Researcher: The target is a cupin from Bacillota: MKITKIDLTRELPQETDFIFSEKPVQGARLGKSGNNLYICSPRRYKLYTDASDTVSFLEGSGHFKWARGEKDFTAGDTFLVQECGEYEINGACTFIVLRD

The starting nanobody, numbered sequentially like the target, is: EVQLVESGGGLVQPGGSLTLSCAASGFTFSNRRVAWYRQAPGKKRELVAYIFGGGSTRYMKSVKGRFTISRDNAKNSVYLQMNSLRAEDTAVYYCAARPSMLESLYWGQGTLVTVSS

The predicted pose of the binder on its target:
């Protein structure tokens, strides 16, 4: 798995475009719009990708953690997550996962 | 009993300015993300701007450079300074926030902004 900071090249869906689950998922609010995810996480959220994810942070700070490393993030950052695997997003944050 | 109350809307000519206010009761804004949305007749509600708990801001492309969002924690209030107003800015403007990360957005009643010659 490879996580690289990139520039955001598209407009993000707005929070009101997502349909949120009634119950917390991993202690977070999870919204879906097609394949895209909107996540409000108070501490830790695990994700699995089978291709690639574009992750854009709207709020908060913390770090990615995966089997081979860690990488810090803050609000306004965008990352490309490549190669199959599991990763964690640690810290209180709000982010969008784009999965075209 | 969370409430958000918008004010400051009105009629203004193109090129004019208005300041909108949003006052909260039932929770504090001081470390919360607060957003302004707007809804023009026949359109879906769209995000305009937001301010994060730490004071950083983000604007949608259509208003960047013309609108400024700000916060006054002592008054538990958020403001939207709107400059260089255009006819397409005509809408009902809504303040939105959540008391906690796990809650859905709470909305104010809206304040009407009309930009017309």
């Amino acid at each position: 798995m490879k996580i690289t900071k990139i520039d955001l090249t598209r407009e993000l869906p707005q929070e009101t475009d997502f349909i949120f689950s009634e119950k917390p998922v991993q202690g977070a609010r999870l919204g879906k719009s097609g394949n895209n995810l909107y996540i409000c996480s108070p501490r830790r959220y695990k994700l699995y990708t089978d291709a690639s994810d574009t992750v854009s942070f709207l709020e908060g700070s913390g770090h990615f953690k995966w089997a081979r490393g860690e990488k810090d993030f803050t609000a306004g950052d965008t990352f490309l997550v490549q190669e199959c695997g599991e990763y964690e997003i640690n810290g209180a944050c709000t982010f969008i996962v784009l999965r075209d | 009993e969370v409430q958000l109350v918008e004010s400051g809307g009105g009629l203004v000519q193109p090129g004019g300015s208005l300041t909108l206010s949003c006052a909260a009761s039932g929770f504090t804004f001081s470390n919360r993300r607060v957003a302004w949305y707007r809804q023009a007749p026949g359109k879906k509600r769209e995000l305009v701007a937001y301010i994060f708990g730490g004071g950083s801001t983000r604007y949608m492309k259509s208003v960047k450079g013309r609108f400024t969002i700000s916060r006054d924690n002592a008054k538990n209030s958020v403001y939207l300074q709107m400059n260089s107003l255009r006819a397409e800015d005509t809408a009902v403007y809504y303040c939105a926030a959540r008391p906690s990360m796990l809650e859905s957005l709470y909305w104010g009643q809206g304040t009407l902004v009309t930009v017309s010659s």

Modeller: Every structure and binding outcome here is a computer prediction, not a measurement.

Researcher: The first round changes the binder's arginine 33 to lysine and tyrosine 50 to phenylalanine. In CDR1, Arg33 forms a salt bridge with target Glu15, hydrogen-bonds to Tyr38 and rests against Glu59. In CDR2, Tyr50 grazes target Leu58. Which direction does binding move?

Modeller: Downward, in the prediction, with no reliable pose. Lysine keeps the charge but may fit differently, though the lost tyrosine hydroxyl could also matter.

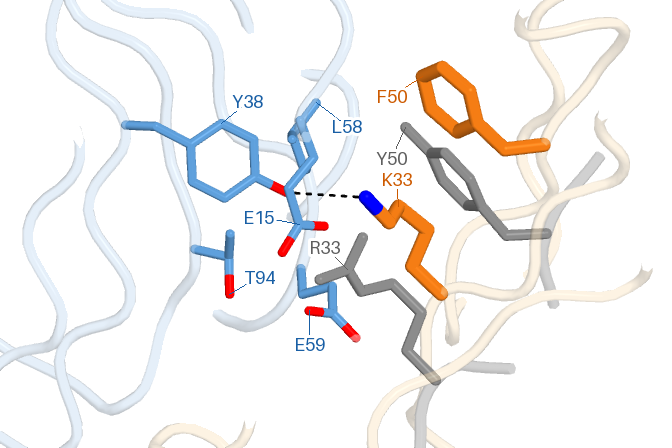
Arginine 33 to lysine and tyrosine 50 to phenylalanine (old gray, new orange) near target Glu15, Tyr38 and Leu58 (blue). Here and below, any dashes link polar atoms that lie close in one sampled model; the discussion ignores those that don't recur across predictions.

Researcher: In CDR3, Arg98 pairs with target Glu15 near positively charged Arg29, which binder Ser104 brushes. With arginine 98 to asparagine and serine 104 to tryptophan, would binding remain the same?

Modeller: No, it is predicted to decrease sharply. No convincing pose emerges; the missing salt bridge or the added bulk could be responsible.

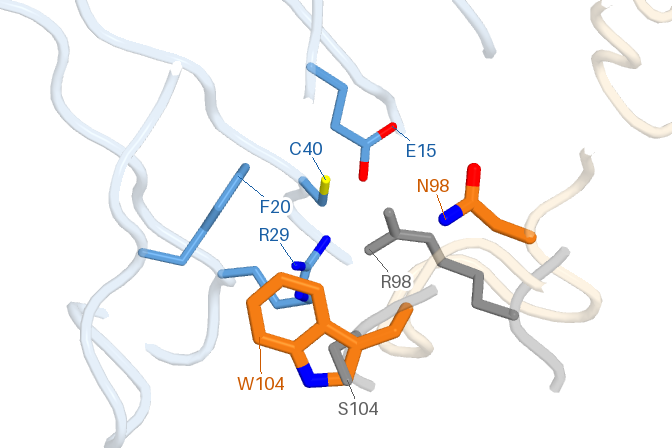
Arginine 98 to asparagine and serine 104 to tryptophan near target Glu15 and Arg29.

Researcher: Next come phenylalanine 52 to leucine, arginine 58 to asparagine and leucine 105 to valine. CDR2's Phe52 leans on target Leu58, its Arg58 skims target Leu12, Phe57, Leu58 and Gly76, and CDR3's Leu105 meets target Glu15. Does this match the best design so far?

Modeller: No, it falls far short in the prediction and cannot be placed confidently. Smaller side chains may leave gaps.

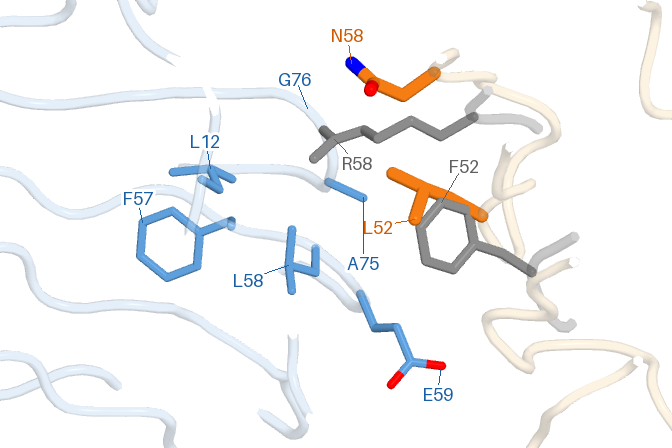
Phenylalanine 52 to leucine and arginine 58 to asparagine near target Phe57 and Leu58.

Researcher: CDR3's Leu102 nestles against target Ala28, Arg29 and Pro42. What happens with tyrosine 50 to asparagine, leucine 102 to tyrosine and leucine 105 to phenylalanine?

Modeller: Predicted binding gets much weaker. The pose is uncertain, but rigid rings may crowd spaces that suit leucine.

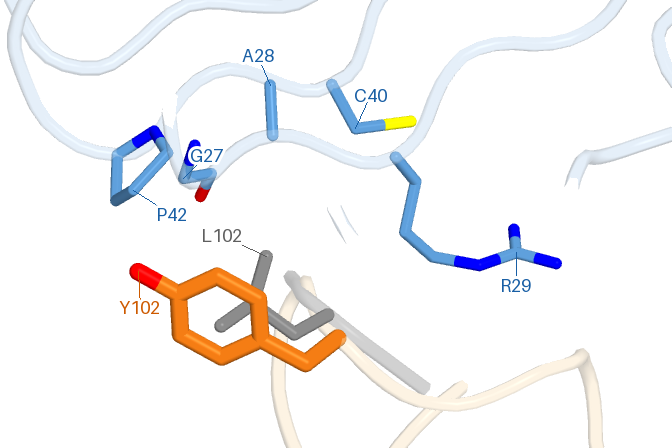
Leucine 102 to tyrosine, overlaid on the earlier pose, near target Ala28, Arg29 and Pro42.

Researcher: Arginine 33 to leucine, arginine 98 to tyrosine and serine 104 to arginine change both salt-bridge partners of target Glu15 and a neighbour of target Arg29. Is binding tightened or loosened?

Modeller: Greatly loosened, the prediction says, with no dependable pose. Leaving Glu15 unpaired while adding positive charge near Arg29 is plausibly costly.

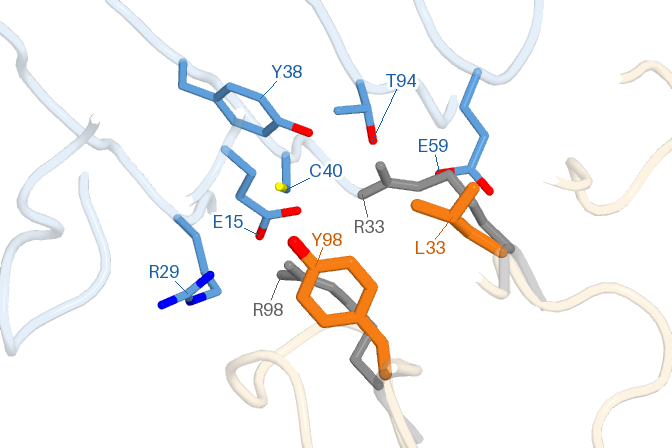
Arginine 33 to leucine and arginine 98 to tyrosine, overlaid on the earlier pose, near target Glu15.

Researcher: CDR3's Met101 lies against target Cys40, Ser41 and Ala92. How do arginine 58 to phenylalanine, methionine 101 to tyrosine and leucine 102 to threonine change binding?

Modeller: They severely erode predicted binding, leaving the pose unresolved. This largely nonpolar patch may prefer aliphatic chains to a ring and a short polar group.

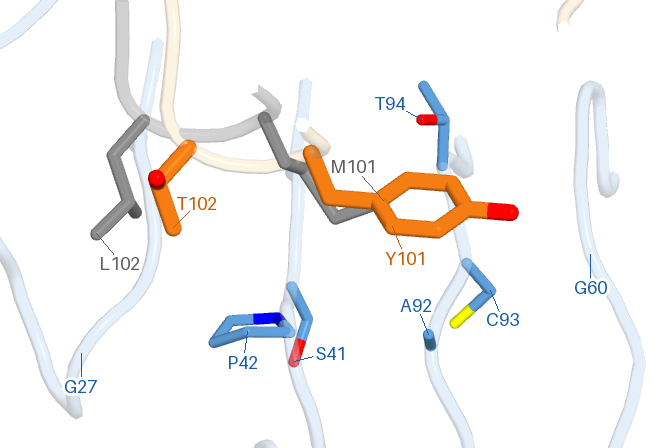
Methionine 101 to tyrosine and leucine 102 to threonine near target Pro42 and Ala92.

Researcher: CDR3's Glu103 lightly touches target Arg29. Which way does binding go with tyrosine 50 to tryptophan, glutamate 103 to aspartate and leucine 105 to valine?

Modeller: Steeply downward, as modelled. Without a trustworthy pose, crowding at 50 and lost packing at 105 are only guesses.

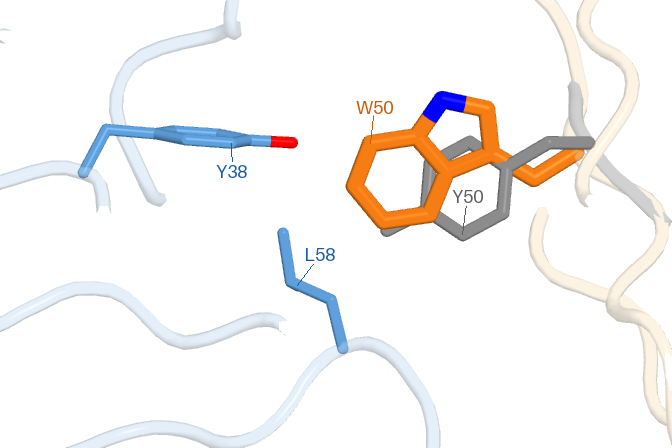
Tyrosine 50 to tryptophan, overlaid on the earlier pose, near target Tyr38 and Leu58.

Researcher: With only phenylalanine 52 to valine and arginine 58 to methionine, both beside target Leu58, would binding stay the same?

Modeller: Yes, it is predicted to stay about level. Binder Val52 meets target Glu59 instead, and Met58 makes no lasting contact, so neither original side chain seems essential. The starting design remains the best design so far.

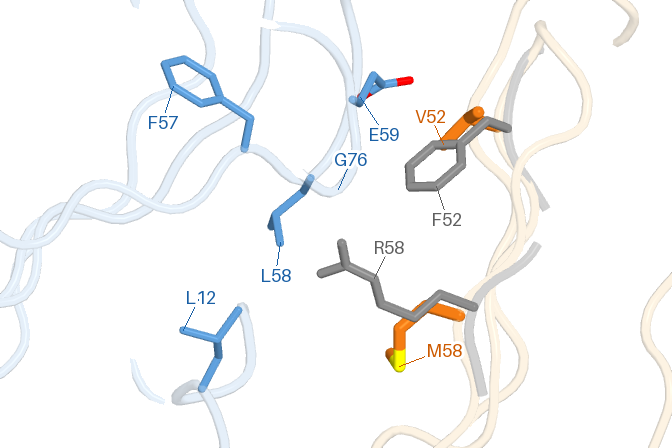
Phenylalanine 52 to valine and arginine 58 to methionine near target Leu58 and Glu59.

Researcher: I need something at least as good. Does arginine 58 to glutamine, beside target Phe57, with leucine 102 to aspartate, against target Pro42, clear that bar?

Modeller: No, predicted binding falls far short, with no settled pose. Despite target Arg29 nearby, burying aspartate against nonpolar groups is probably expensive.

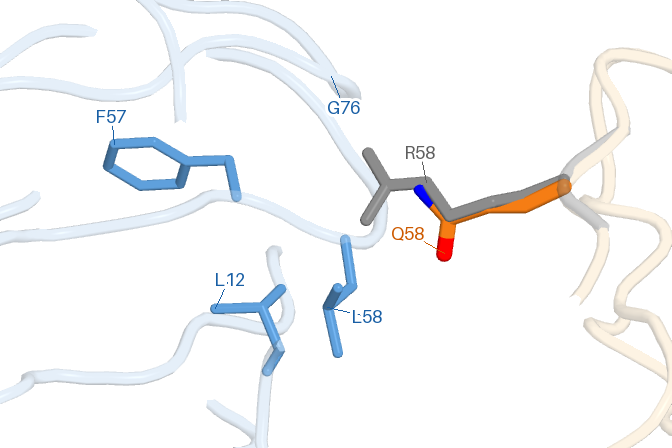
Arginine 58 to glutamine, overlaid on the earlier pose, near target Leu12 and Phe57.

Researcher: What happens with phenylalanine 52 to tyrosine, glutamate 103 to aspartate and leucine 105 to phenylalanine, at positions facing target Leu58, Arg29 and Glu15 respectively?

Modeller: Computed binding gets far weaker, and the placement is unclear. Every round replacing binder Leu105 fares badly, suggesting its shape matters, though none isolates it.

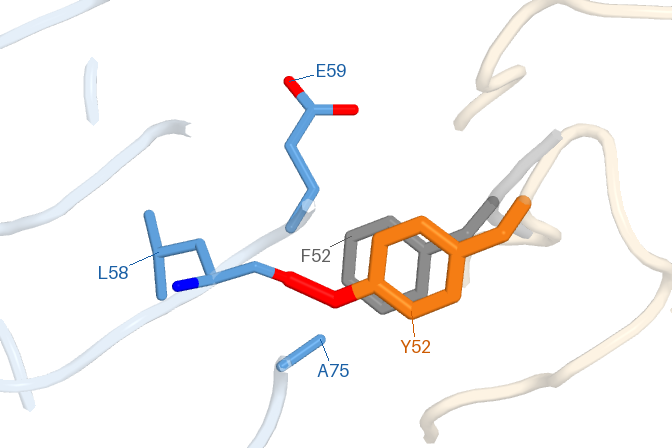
Phenylalanine 52 to tyrosine near target Leu58, Glu59 and Ala75.

Researcher: Take arginine 33 to valine, phenylalanine 52 to tyrosine and methionine 101 to isoleucine, whose original contacts include target Glu15, Leu58 and Cys40 respectively. Tighter or looser?

Modeller: Much tighter, by the prediction, and all three carry forward. Val33 sits against target Leu58 and Glu59, with a backbone hydrogen bond to the latter. Tyr52 covers target Leu58 and Gly76, while Ile101 fits against target Cys40, Pro42, Cys93 and Thr94.

Binder Arg98 also takes over the hydrogen bond to target Tyr38, and binder Met60 reaches target Glu11, although binder Arg45 loses its backbone bond to target Gln14. Better nonpolar fit apparently outweighs the lost salt bridge, but no single mutation can be credited.

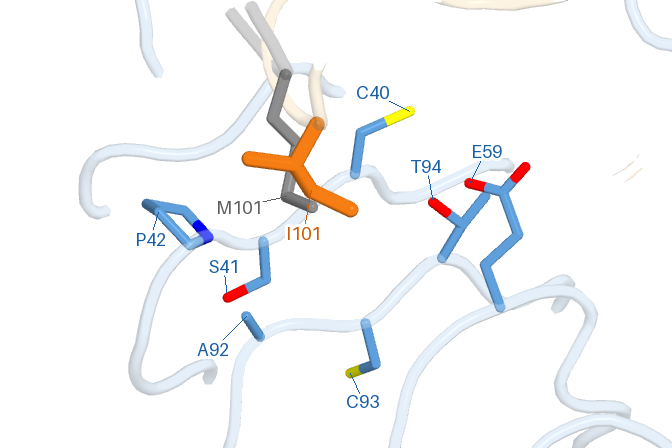
Methionine 101 to isoleucine near target Cys40, Pro42, Cys93 and Thr94.

Researcher: Briefly, how do serine 30 to glycine, threonine 57 to alanine and leucine 102 to methionine affect that design? Ser30 in CDR1 and Thr57 in CDR2 lack stable contacts; Leu102 now touches target Ala28 and Pro42.

Modeller: They boost predicted binding and are kept. Met102 holds both contacts and adds target Arg29, perhaps through its longer reach, while Ile101 gains target Ser41 and Ala92. Gly30 and Ala57 remain unengaged but could contribute indirectly.

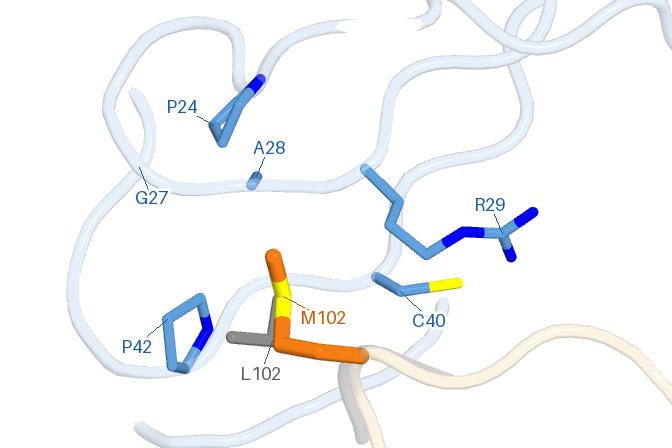
Leucine 102 to methionine near target Ala28, Arg29 and Pro42.

Researcher: Where does binding move with glutamate 103 to aspartate and serine 104 to proline? Both old residues just graze target Arg29.

Modeller: Upward, as computed, so both join the best design so far. Asp103 makes a backbone hydrogen bond with target Arg29, Pro104 still only brushes it, and binder Arg45 regains its bond to target Gln14. Proline may steady the loop in a suitable shape.

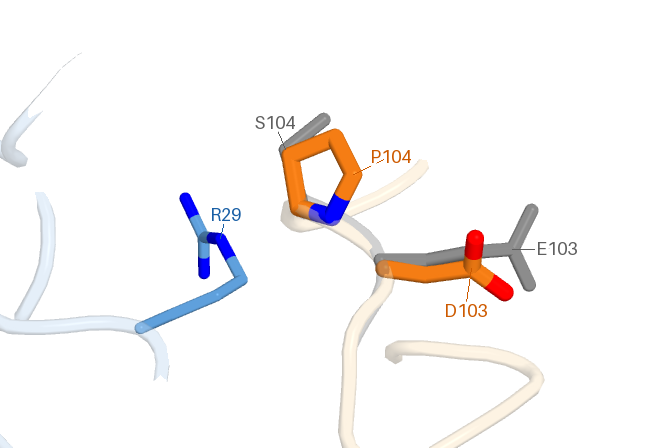
Glutamate 103 to aspartate and serine 104 to proline beside target Arg29.

Researcher: Would binding hold steady with asparagine 31 to glycine, valine 33 to threonine and proline 104 to glycine? CDR1's Asn31 skims target Glu59, Val33 rests on target Leu58 and Glu59, and Pro104 borders target Arg29.

Modeller: No, it is expected to decrease. Gly31 loses its contact, Gly104 still grazes target Arg29, and Thr33 trades packing against target Leu58 for a hydrogen bond to its backbone. That trade, or floppier loops from the glycines, may explain the drop.

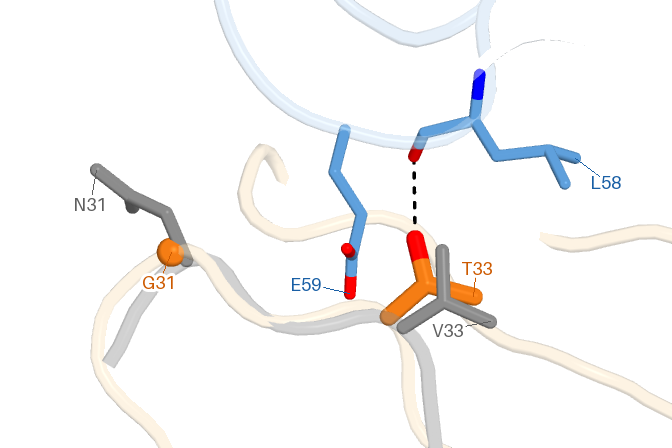
Valine 33 to threonine and asparagine 31 to glycine near target Leu58 and Glu59.

Researcher: Consider arginine 32 to histidine, isoleucine 101 to tryptophan and aspartate 103 to tryptophan. CDR1's Arg32 forms a salt bridge with target Glu59, Ile101 occupies the target's Cys40 patch, and Asp103 bonds to target Arg29. Does this equal the best design so far?

Modeller: No, it is predicted to fall far below. His32 replaces the salt bridge with a hydrogen bond. Trp101 leaves target Cys40, Ser41 and Pro42 for Glu59 and Gly60, suggesting it is too bulky, and Trp103 loses the backbone bond. Framework contacts from binder Tyr37 and Arg45 also disappear.

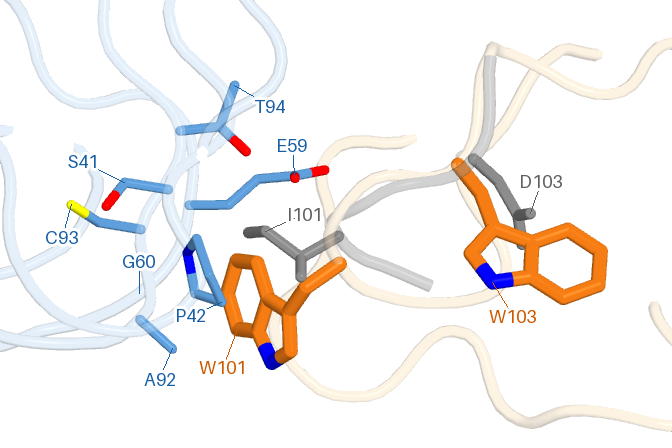
Isoleucine 101 to tryptophan and aspartate 103 to tryptophan, with target Pro42, Glu59 and Gly60.

Researcher: What happens with arginine 32 to threonine, tyrosine 52 to glutamate and aspartate 103 to isoleucine? Their target partners are Glu59, Leu58 with Gly76, and Arg29.

Modeller: Modelled binding gets much weaker, with no credible pose. Removing a positive charge and adding a negative one near target Glu59 probably contributes.

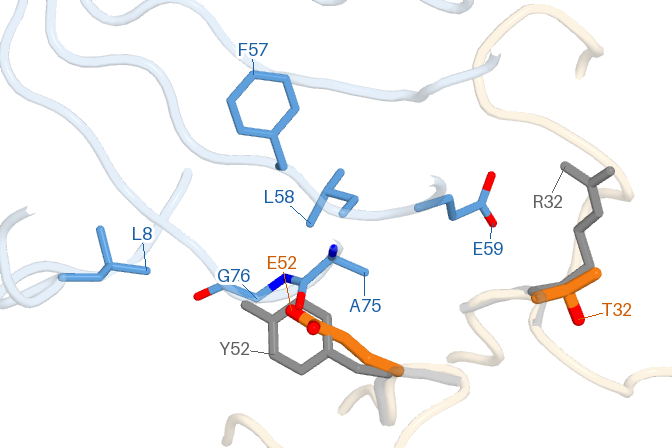
Tyrosine 52 to glutamate and arginine 32 to threonine, overlaid on the earlier pose, near target Leu58 and Glu59.

Researcher: Which design is best overall?

Modeller: The one from round thirteen, carrying Gly30, Val33, Tyr52, Ala57, Ile101, Met102, Asp103 and Pro104. Its interface is confidently modelled, and it is predicted to bind far better than the start: EVQLVESGGGLVQPGGSLTLSCAASGFTFGNRVVAWYRQAPGKKRELVAYIYGGGSARYMKSVKGRFTISRDNAKNSVYLQMNSLRAEDTAVYYCAARPSIMDPLYWGQGTLVTVSS

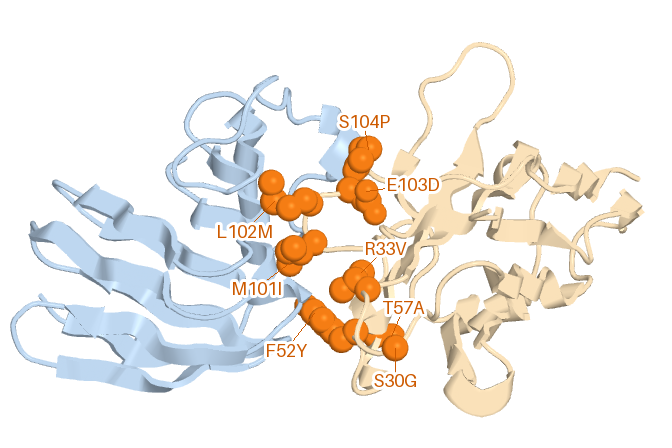
The final complex, target pale blue and binder pale orange, with mutated side chains as orange spheres.

Researcher: What does this target want from a binder?

Modeller: The predictions favor nonpolar, nonaromatic side chains in CDR3: isoleucine at 101 against target Cys40 and Pro42, methionine at 102 against target Ala28 and Arg29, and leucine at 105 beside target Glu15, with aspartate and proline between them. Around target Leu58, they favor a small nonpolar residue at 33 together with tyrosine at 52.

Binder Arg32 and Arg98 both pair with target Glu59, and Arg98 also holds target Glu15. The framework contributes too: Tyr37, Arg45, Leu47 and Trp107 cover target Gln14 and Thr16, while Met60 and Lys61 meet target Glu11.

The predictions disfavor rings at 101, short polar residues or tyrosine at 102, negative charge at 52, and replacing Arg32, Arg98 or Leu105. Because every round combines mutations, each of these preferences remains an inference.